# Shaping a nanobody against amidotransferase subunit B

The target is aspartyl/glutamyl-tRNA(Asn/Gln) amidotransferase subunit B from an Omnitrophica bacterium, possibly just one domain of it.

Target sequence: MAKDILVEMIETGKSPQEIVRQKGLSQISNSDEIEKIVDKVIEENTKSVSDFKNGKEKAIIFLVGQVMAKTKGKANPKMVNEVLRKKLSKGG

Starting nanobody sequence: EVQLVESGGGLVQAGGSLRLSCVASGITDSDHSLAWYRQPPGNERDWVATIFDDGTLYADSVKGRFTVSRDNAKNTLYLQMNSLEPEDTATYYCWDNDNDIWGQGTLVTVSS

The predicted pose of the binder on its target:
């Protein structure tokens, strides 16, 4: 992050604050970051998690929506769905 | 090269409806994740809705009032906005999540 910001400042002339703001609006594709957010959503939404584990398949879409809200829509929803399904099947 | 062009914005009275369009050129994969964002005057750009091949997702503030859909044959993303309120006033942007490409935006003004 800091090294990338310095290079962009030199190449573009933009302020550090502008570069950081633009990076914060970029898509989230880092799997470790997505997994941390998914873990928090699972922890915060125990009713929906229980519903999914009891066969209410539509509960997963609600959980994906919670992750999308936390990521301001920047996470890839297919990746989020895959991570949620993997984590919730292990708890079975 | 992916390019997104929004249209359909304008002035509408509270309680009214508008339908926004986002024409995407250069997309060859029909399962792209596409989204709408909005930037109210003087504020940050906020997520509105996302469509992907397994479903549609909405921010809480627009659920039940806005509907996102797409026509893959026309490479067009739609946002149907009903029951508009002055707080919905914003520039609306289309975003291709997979390519991280933004459109130019279309202005929606909701008057009381």
């Amino acid at each position: 992050m800091a090294k990338d910001i310095l290079v962009e400042m030199i190449e573009t002339g933009k302020s550090p604050q502008e570069i950081v703001r633009q990076k914060g609006l970029s898509q989230i594709s880092n799997s470790d970051e997505i997994e941390k957010i998914v873990d928090k959503v699972i922890e915060e939404n125990t009713k929906s998690v229980s519903d999914f584990k009891n066969g209410k398949e539509k509960a997963i879409i609600f959980l994906v929506g919670q992750v999308m809200a936390k990521t301001k829509g920047k996470a890839n929803p297919k990746m989020v769905n895959e991570v949620l399904r993997k984590k919730l099947s292990k708890g079975g | 090269e992916v390019q997104l062009v929004e249209s359909g914005g304008g002035l509408v009275q509270a309680g009214g409806s508008l339908r926004l369009s986002c024409v995407a050129s250069g997309i060859t994969d029909s399962d792209h994740s596409l989204a709408w964002y909005r930037q109210p005057p003087g504020n940050e750009r906020d997520w509105v809705a996302t469509i992907f091949d397994d479903g549609t997702l909405y921010a809480d503030s627009v659920k039940g009032r806005f509907t996102v859909s797409r026509d893959n044959a026309k490479n067009t993303l739609y946002l149907q906005m009903n029951s508009l309120e002055p707080e919905d006033t914003a520039t609306y942007y289309c975003w291709d999540n997979d390519n991280d490409i933004w459109g130019q935006g279309t202005l929606v003004t909701v008057s009381s």

The site combines helical target residues, including I61, V64, G65, M68, P77 and K78, with loop residues Q27 and K72 to N76. The binder's CDR1 and CDR2 loops meet the helical part, CDR3 meets the target's loops, and framework residues Y37 and W47 lie against the turn at target K72 and G73.

Every structure and outcome here is computed, and none comes from a measurement. Numbering runs sequentially along each chain, without an antibody scheme. Substitutions are always in the binder, and each design is compared with the parent, the best design so far.

## Design 1: S33Q and D98E

In CDR1, S33 rests on target P77; in CDR3, D98 grazes target Q27 and N76. What happens to affinity when both grow longer?

Prediction: Affinity falls sharply. No reliable pose emerges, so the contacts offer no explanation.

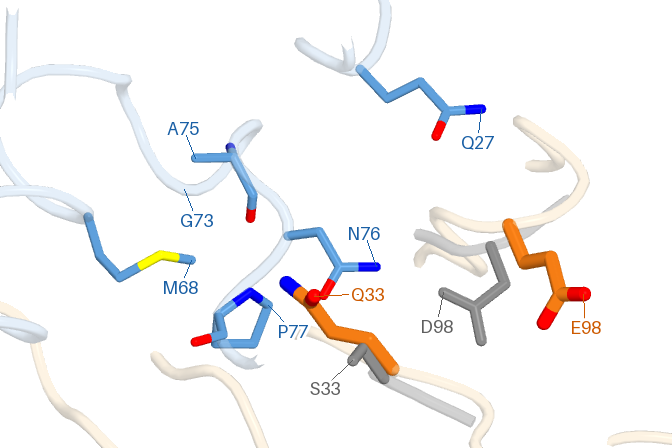
S33Q and D98E laid onto the parent's pose near target Q27, N76 and P77, with old side chains gray, new ones orange and target residues blue. The close-ups each come from a single predicted structure, whose polar contacts are dashed; the text goes by what most predictions agree on, which may be fewer bonds.

## Design 2: D54G and G55F

In CDR2, D54 brushes target I61 and N81, while G55 makes no lasting contact. Will the target be bound less tightly after these substitutions?

Prediction: No, more tightly, and this becomes the parent. G54 has no steady partner, but F55 packs against target I61. Covering that hydrophobic side chain plausibly helps, though losing the aspartate may also contribute.

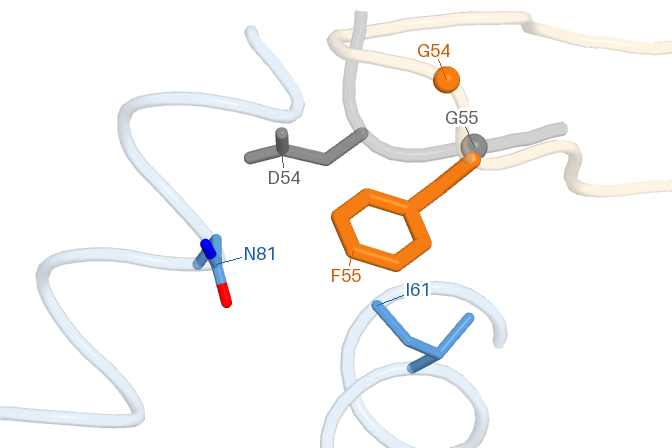
D54G and G55F beside target I61 and N81.

## Design 3: F52Y and N97H

F52 in CDR2 lies against target V64, P77 and K78. N97 in CDR3 hydrogen-bonds to target Q27 and the A75 backbone. How does this variant compare with the parent?

Prediction: It binds more weakly. H97 still bonds to both partners and reaches P77, while Y52 lets go of K78. Either the added hydroxyl or the bulkier histidine could be responsible.

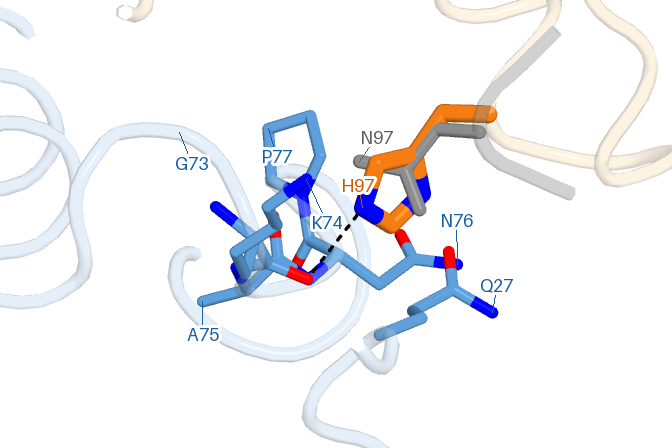
N97H among target Q27, A75 and P77.

## Design 4: S33R and L57F

S33 sits on target P77, and L57 in CDR2 on target G65. How does affinity respond to enlarging both?

Prediction: It drops steeply. R33 touches target N76 and P77, and F57 spreads over I61, V64, G65, M68 and P77. However, CDR3 loses hydrogen bonds to target A75 and N76, perhaps because arginine crowds that loop.

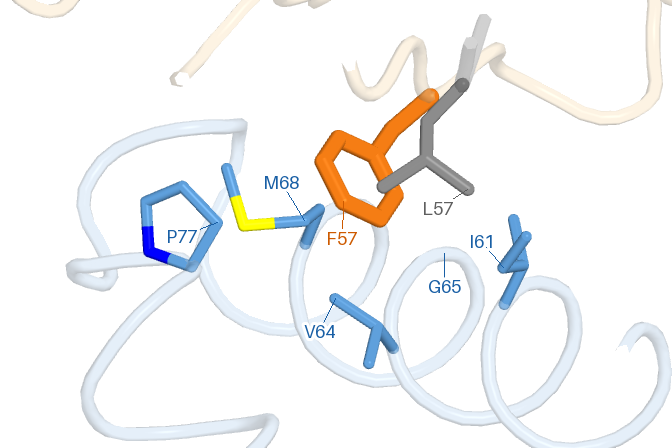
L57F against target I61, V64, G65, M68 and P77.

## Design 5: W95M and D98Q

W95 in CDR3 packs against target Q27 and K74, and D98 now hydrogen-bonds to target N76. Does replacing them loosen binding?

Prediction: Yes, binding loosens. Both new residues merely skim Q27, and the binder loses bonds to the target backbone at K72 and A75. The broad tryptophan ring may brace this loop better than flexible methionine.

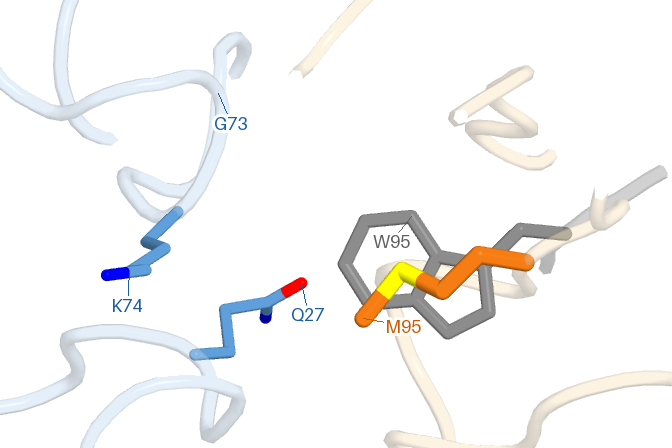
W95M near target Q27, G73 and K74.

## Design 6: D31Y and T50S

D31 in CDR1 grazes target K78, and T50 in CDR2 packs on target M68. How does this pair fare against the parent?

Prediction: It binds less well. Y31 lies against K78, but S50 scarcely reaches M68. Losing a negative charge near lysine or a methyl group near methionine could each cost something.

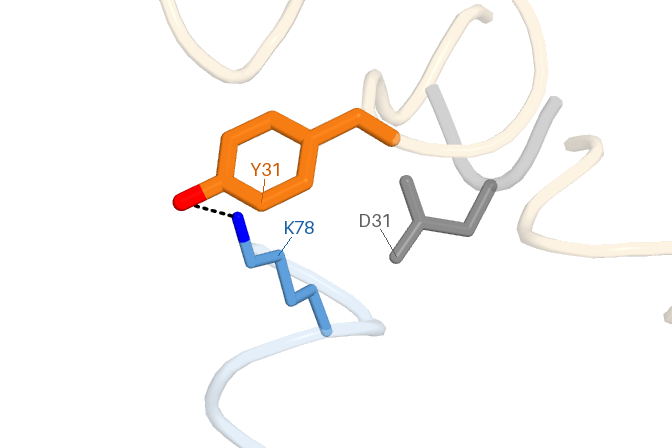
D31Y beside target K78.

## Design 7: S33N and D100N

S33 touches target P77, and D100 in CDR3 touches target Q27. Which way does affinity move with asparagine at both?

Prediction: It goes down. N33 contacts target P77 and K78, and N100 bonds to target S26, while binder Y37 slips off target K74. The new contacts apparently fail to compensate, and neither substitution can be singled out.

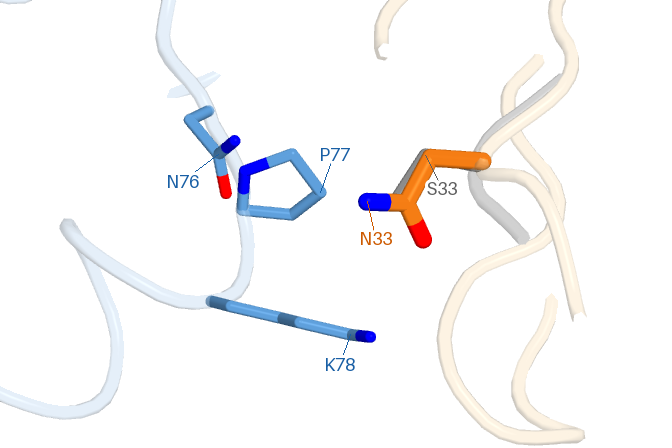
S33N near target N76, P77 and K78, with the parent laid onto the new pose.

## Design 8: S33I and D100T

The same residues, facing target P77 and Q27, now become branched. Is the target held less tightly?

Prediction: Yes, less tightly. I33 stays on P77, but T100 hardly touches Q27. The binder shifts toward target L25, and its Y37 loses the bond to target K72, suggesting that these shapes fit the original pose poorly.

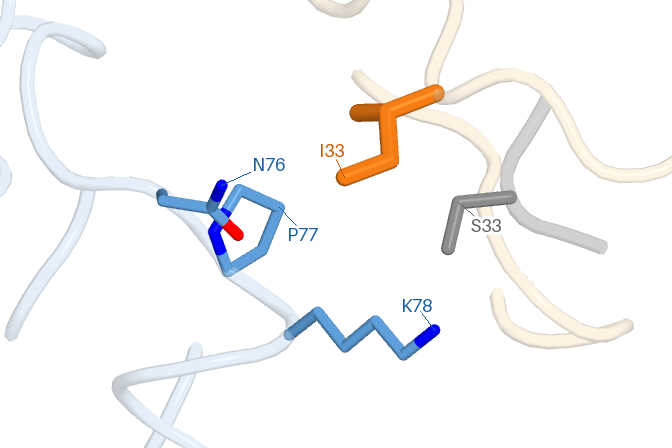
S33I beside target N76, P77 and K78.

## Design 9: T50D, F55G and D98S

T50 covers target M68, F55 covers target I61, and D98 bonds to target N76. How does the triple variant bind?

Prediction: Far more weakly than the parent. D50 and G55 only brush those partners, and S98 has no stable contact. Uncovering hydrophobic surface probably accounts for part of the loss.

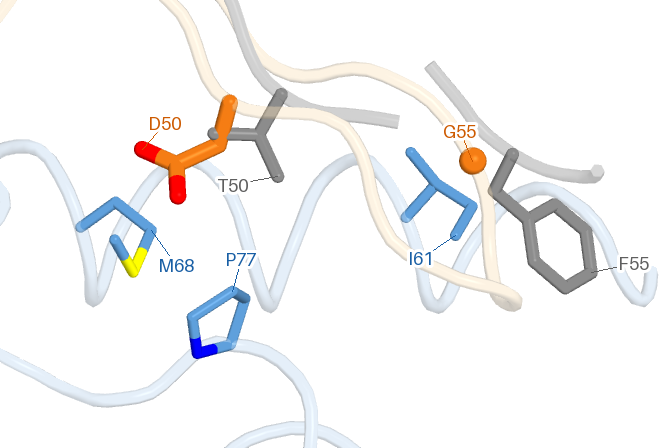
T50D and F55G near target I61, M68 and P77.

## Design 10: L57F, N97T and D100Y

L57 touches target G65, N97 bonds to target Q27 and A75, and D100 rests on Q27. What is the net change in affinity?

Prediction: It holds about steady, and the parent stays. The pose shifts, with F57 spanning the target helix from I61 to M68 and Y100 on Q27. T97 touches target N76 but lacks asparagine's hydrogen bonds, so gains and losses may cancel.

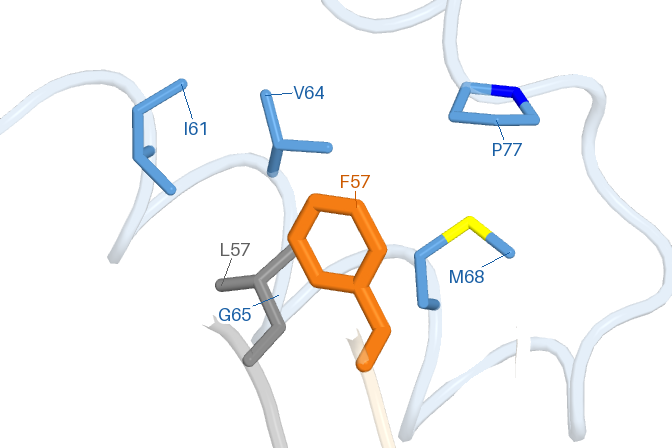
L57F over target I61, V64, G65 and M68.

## Design 11: D100E

D100 packs against target Q27. Does one extra methylene weaken binding?

Prediction: Yes, it does. E100 still meets Q27, but binder Y37 and W95 both leave target K74. The charge is unchanged, so the added length probably unsettles the neighbouring contacts.

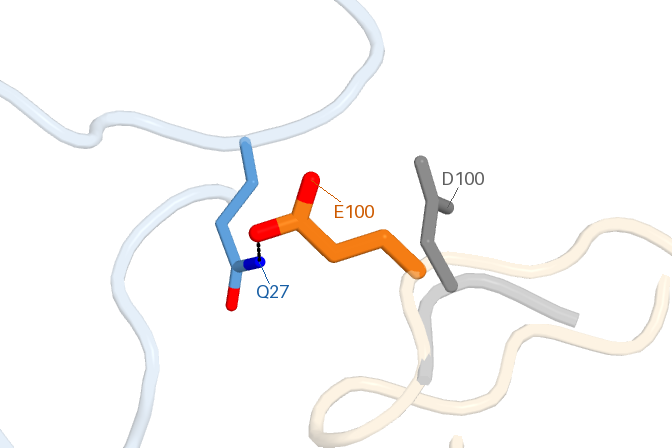
D100E beside target Q27.

## Design 12: T50S

T50 lies against target M68. How does serine alone compare?

Prediction: It binds more weakly. S50 keeps only a faint touch on M68, and contacts with target G65, K74 and A75 lapse. Threonine's methyl group appears to help seat the binder.

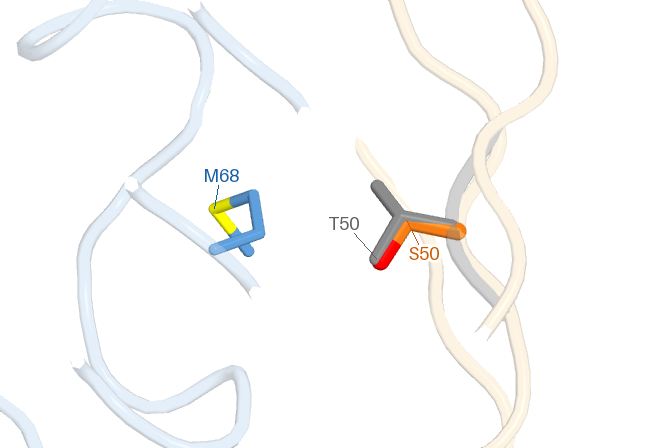
T50S beside target M68, with the parent laid onto the new pose.

## Design 13: L57F

L57 rests on target G65. What does phenylalanine alone do to affinity?

Prediction: Affinity rises, giving a new parent. F57 covers target I61, V64, G65 and M68. Glycine leaves an opening on the helix that likely suits a flat ring. The accompanying substitutions in designs 4 and 10 seem to have masked this benefit.

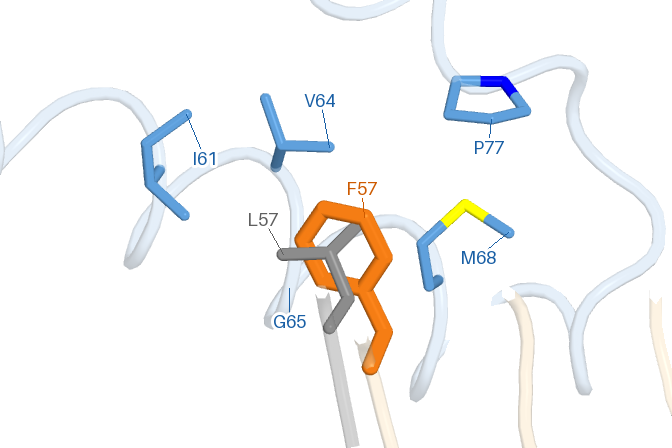
L57F against target I61, V64, G65 and M68.

## Design 14: T50E

T50 still packs on target M68. Will glutamate here bind less tightly?

Prediction: Yes, less tightly. E50 touches M68 and also target P77, but both are nonpolar. Putting a charge between them probably costs more than the added contact returns.

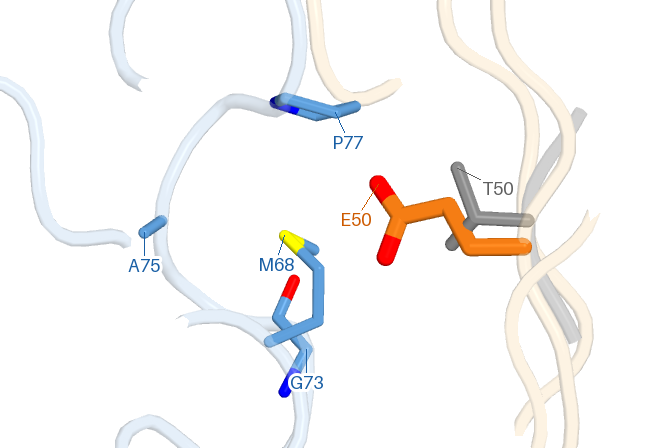
E50, from T50E, near target M68 and P77.

## Design 15: S33T and D100G

S33 contacts target P77, and D100 contacts target Q27. How does the variant bind when one grows and the other shrinks?

Prediction: More weakly than the parent. T33 remains on P77, while G100 only skims target L25 and Q27. Lost packing at 100 or extra bulk at 33 could explain it.

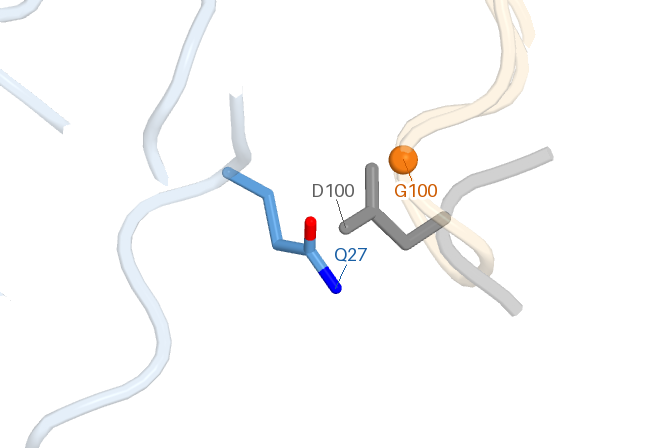
D100G beside target Q27.

## Design 16: T50I, F55Q and N97S

T50 meets target M68, F55 meets target I61, and N97 engages target Q27, A75 and N76. Where does affinity go?

Prediction: It falls a long way. I50 touches M68 and P77, and Q55 stays on I61, but binder F57 loses M68. S97 retains only its backbone bond to Q27. Serine is probably too short to bridge the target's loops, though all three substitutions may contribute.

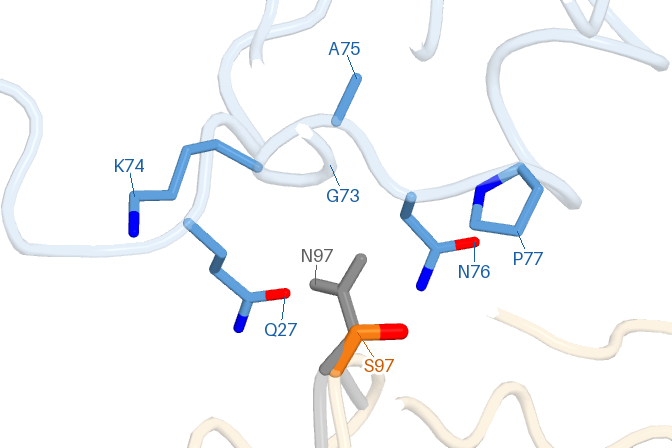
N97S among target Q27, A75 and N76.

## Design 17: F52Y and F57L

F52 packs on target P77 and K78, and F57 spans the target helix around G65. Is binding looser with these substitutions?

Prediction: Yes, much looser. Y52 keeps both partners, but L57 barely reaches the helix, and binder T50 loses target M68. This fits the benefit of F57 seen alone; the tyrosine may add to the loss.

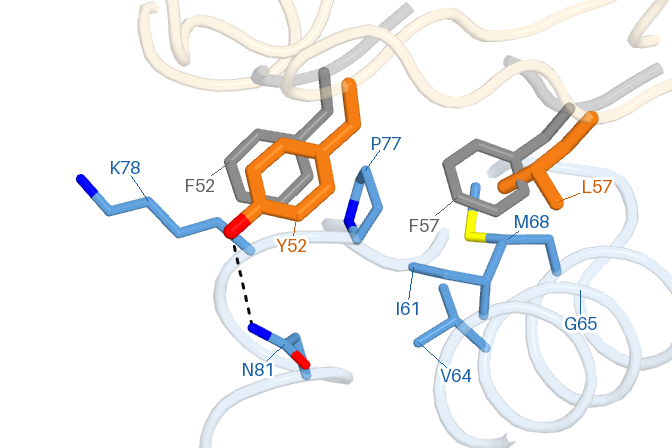
F52Y and F57L facing target V64, G65, M68, P77 and K78.

## Design 18: D98N

D98 hydrogen-bonds to target N76. How does its neutral counterpart compare?

Prediction: It binds about as the parent does, and is not carried forward. N98 only brushes target Q27 and N76, and binder D31 loses a salt bridge to target K78. Neither lost interaction seems essential.

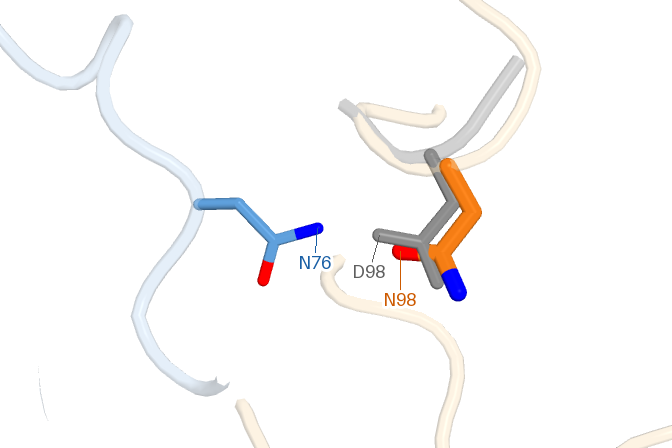
D98N beside target N76.

## Design 19: D29S, S33A and F52W

D29 in CDR1 has no steady partner, S33 touches target P77, and F52 lies on target P77 and K78. How does affinity change?

Prediction: It rises, and all three substitutions are kept. S29 stays clear of the target, A33 remains on P77, and W52 extends to target N81. A larger ring beside a small nonpolar neighbour may fit around the proline better, but no substitution is tested alone.

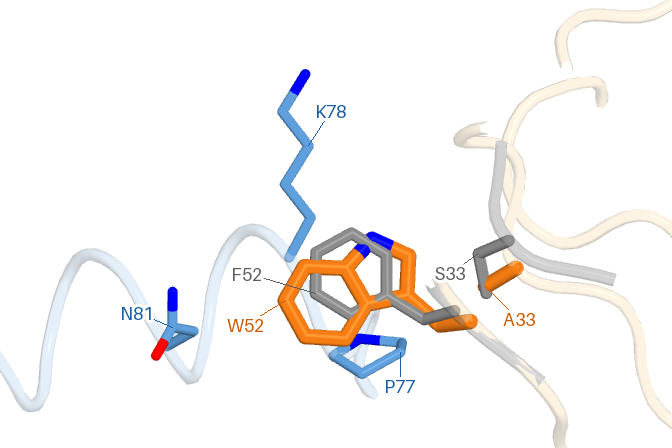
F52W and S33A against target P77, K78 and N81.

## What this target wants

Design 19 is the best overall, carrying D29S, S33A, F52W, D54G, G55F and L57F. It has a confidently modelled interface and is predicted to bind far more tightly than the start.

Final sequence: EVQLVESGGGLVQAGGSLRLSCVASGITSSDHALAWYRQPPGNERDWVATIWDGFTFYADSVKGRFTVSRDNAKNTLYLQMNSLEPEDTATYYCWDNDNDIWGQGTLVTVSS

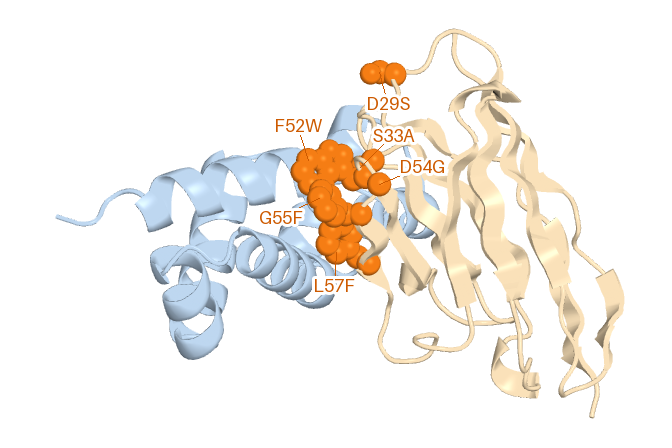
The final complex, with the target pale blue, the binder pale orange and side chains that differ from the start as orange spheres.

The predictions favor aromatic CDR2 side chains over the target's helices: F55 on I61, F57 across G65 and its neighbours, and W52 on P77, K78 and N81. Only F57 has its benefit shown alone. Beside these rings they favor compact residues: threonine at 50 against target M68, and alanine or serine at 33 against target P77.

Along the target's loops, they favor keeping the original binder residues. Y37 and N97 hydrogen-bond to exposed target backbone, W47 and W95 supply broad packing, and the short D100 rests on target Q27. Position 98 accepts aspartate or asparagine.

The predictions argue against serine or a negative charge at 50, and glutamate at 100. Anything larger than serine at 33, and tyrosine at 52, also look unfavorable, though these appear only in combinations. An added contact is a poor guide when it comes at the expense of the fit around it.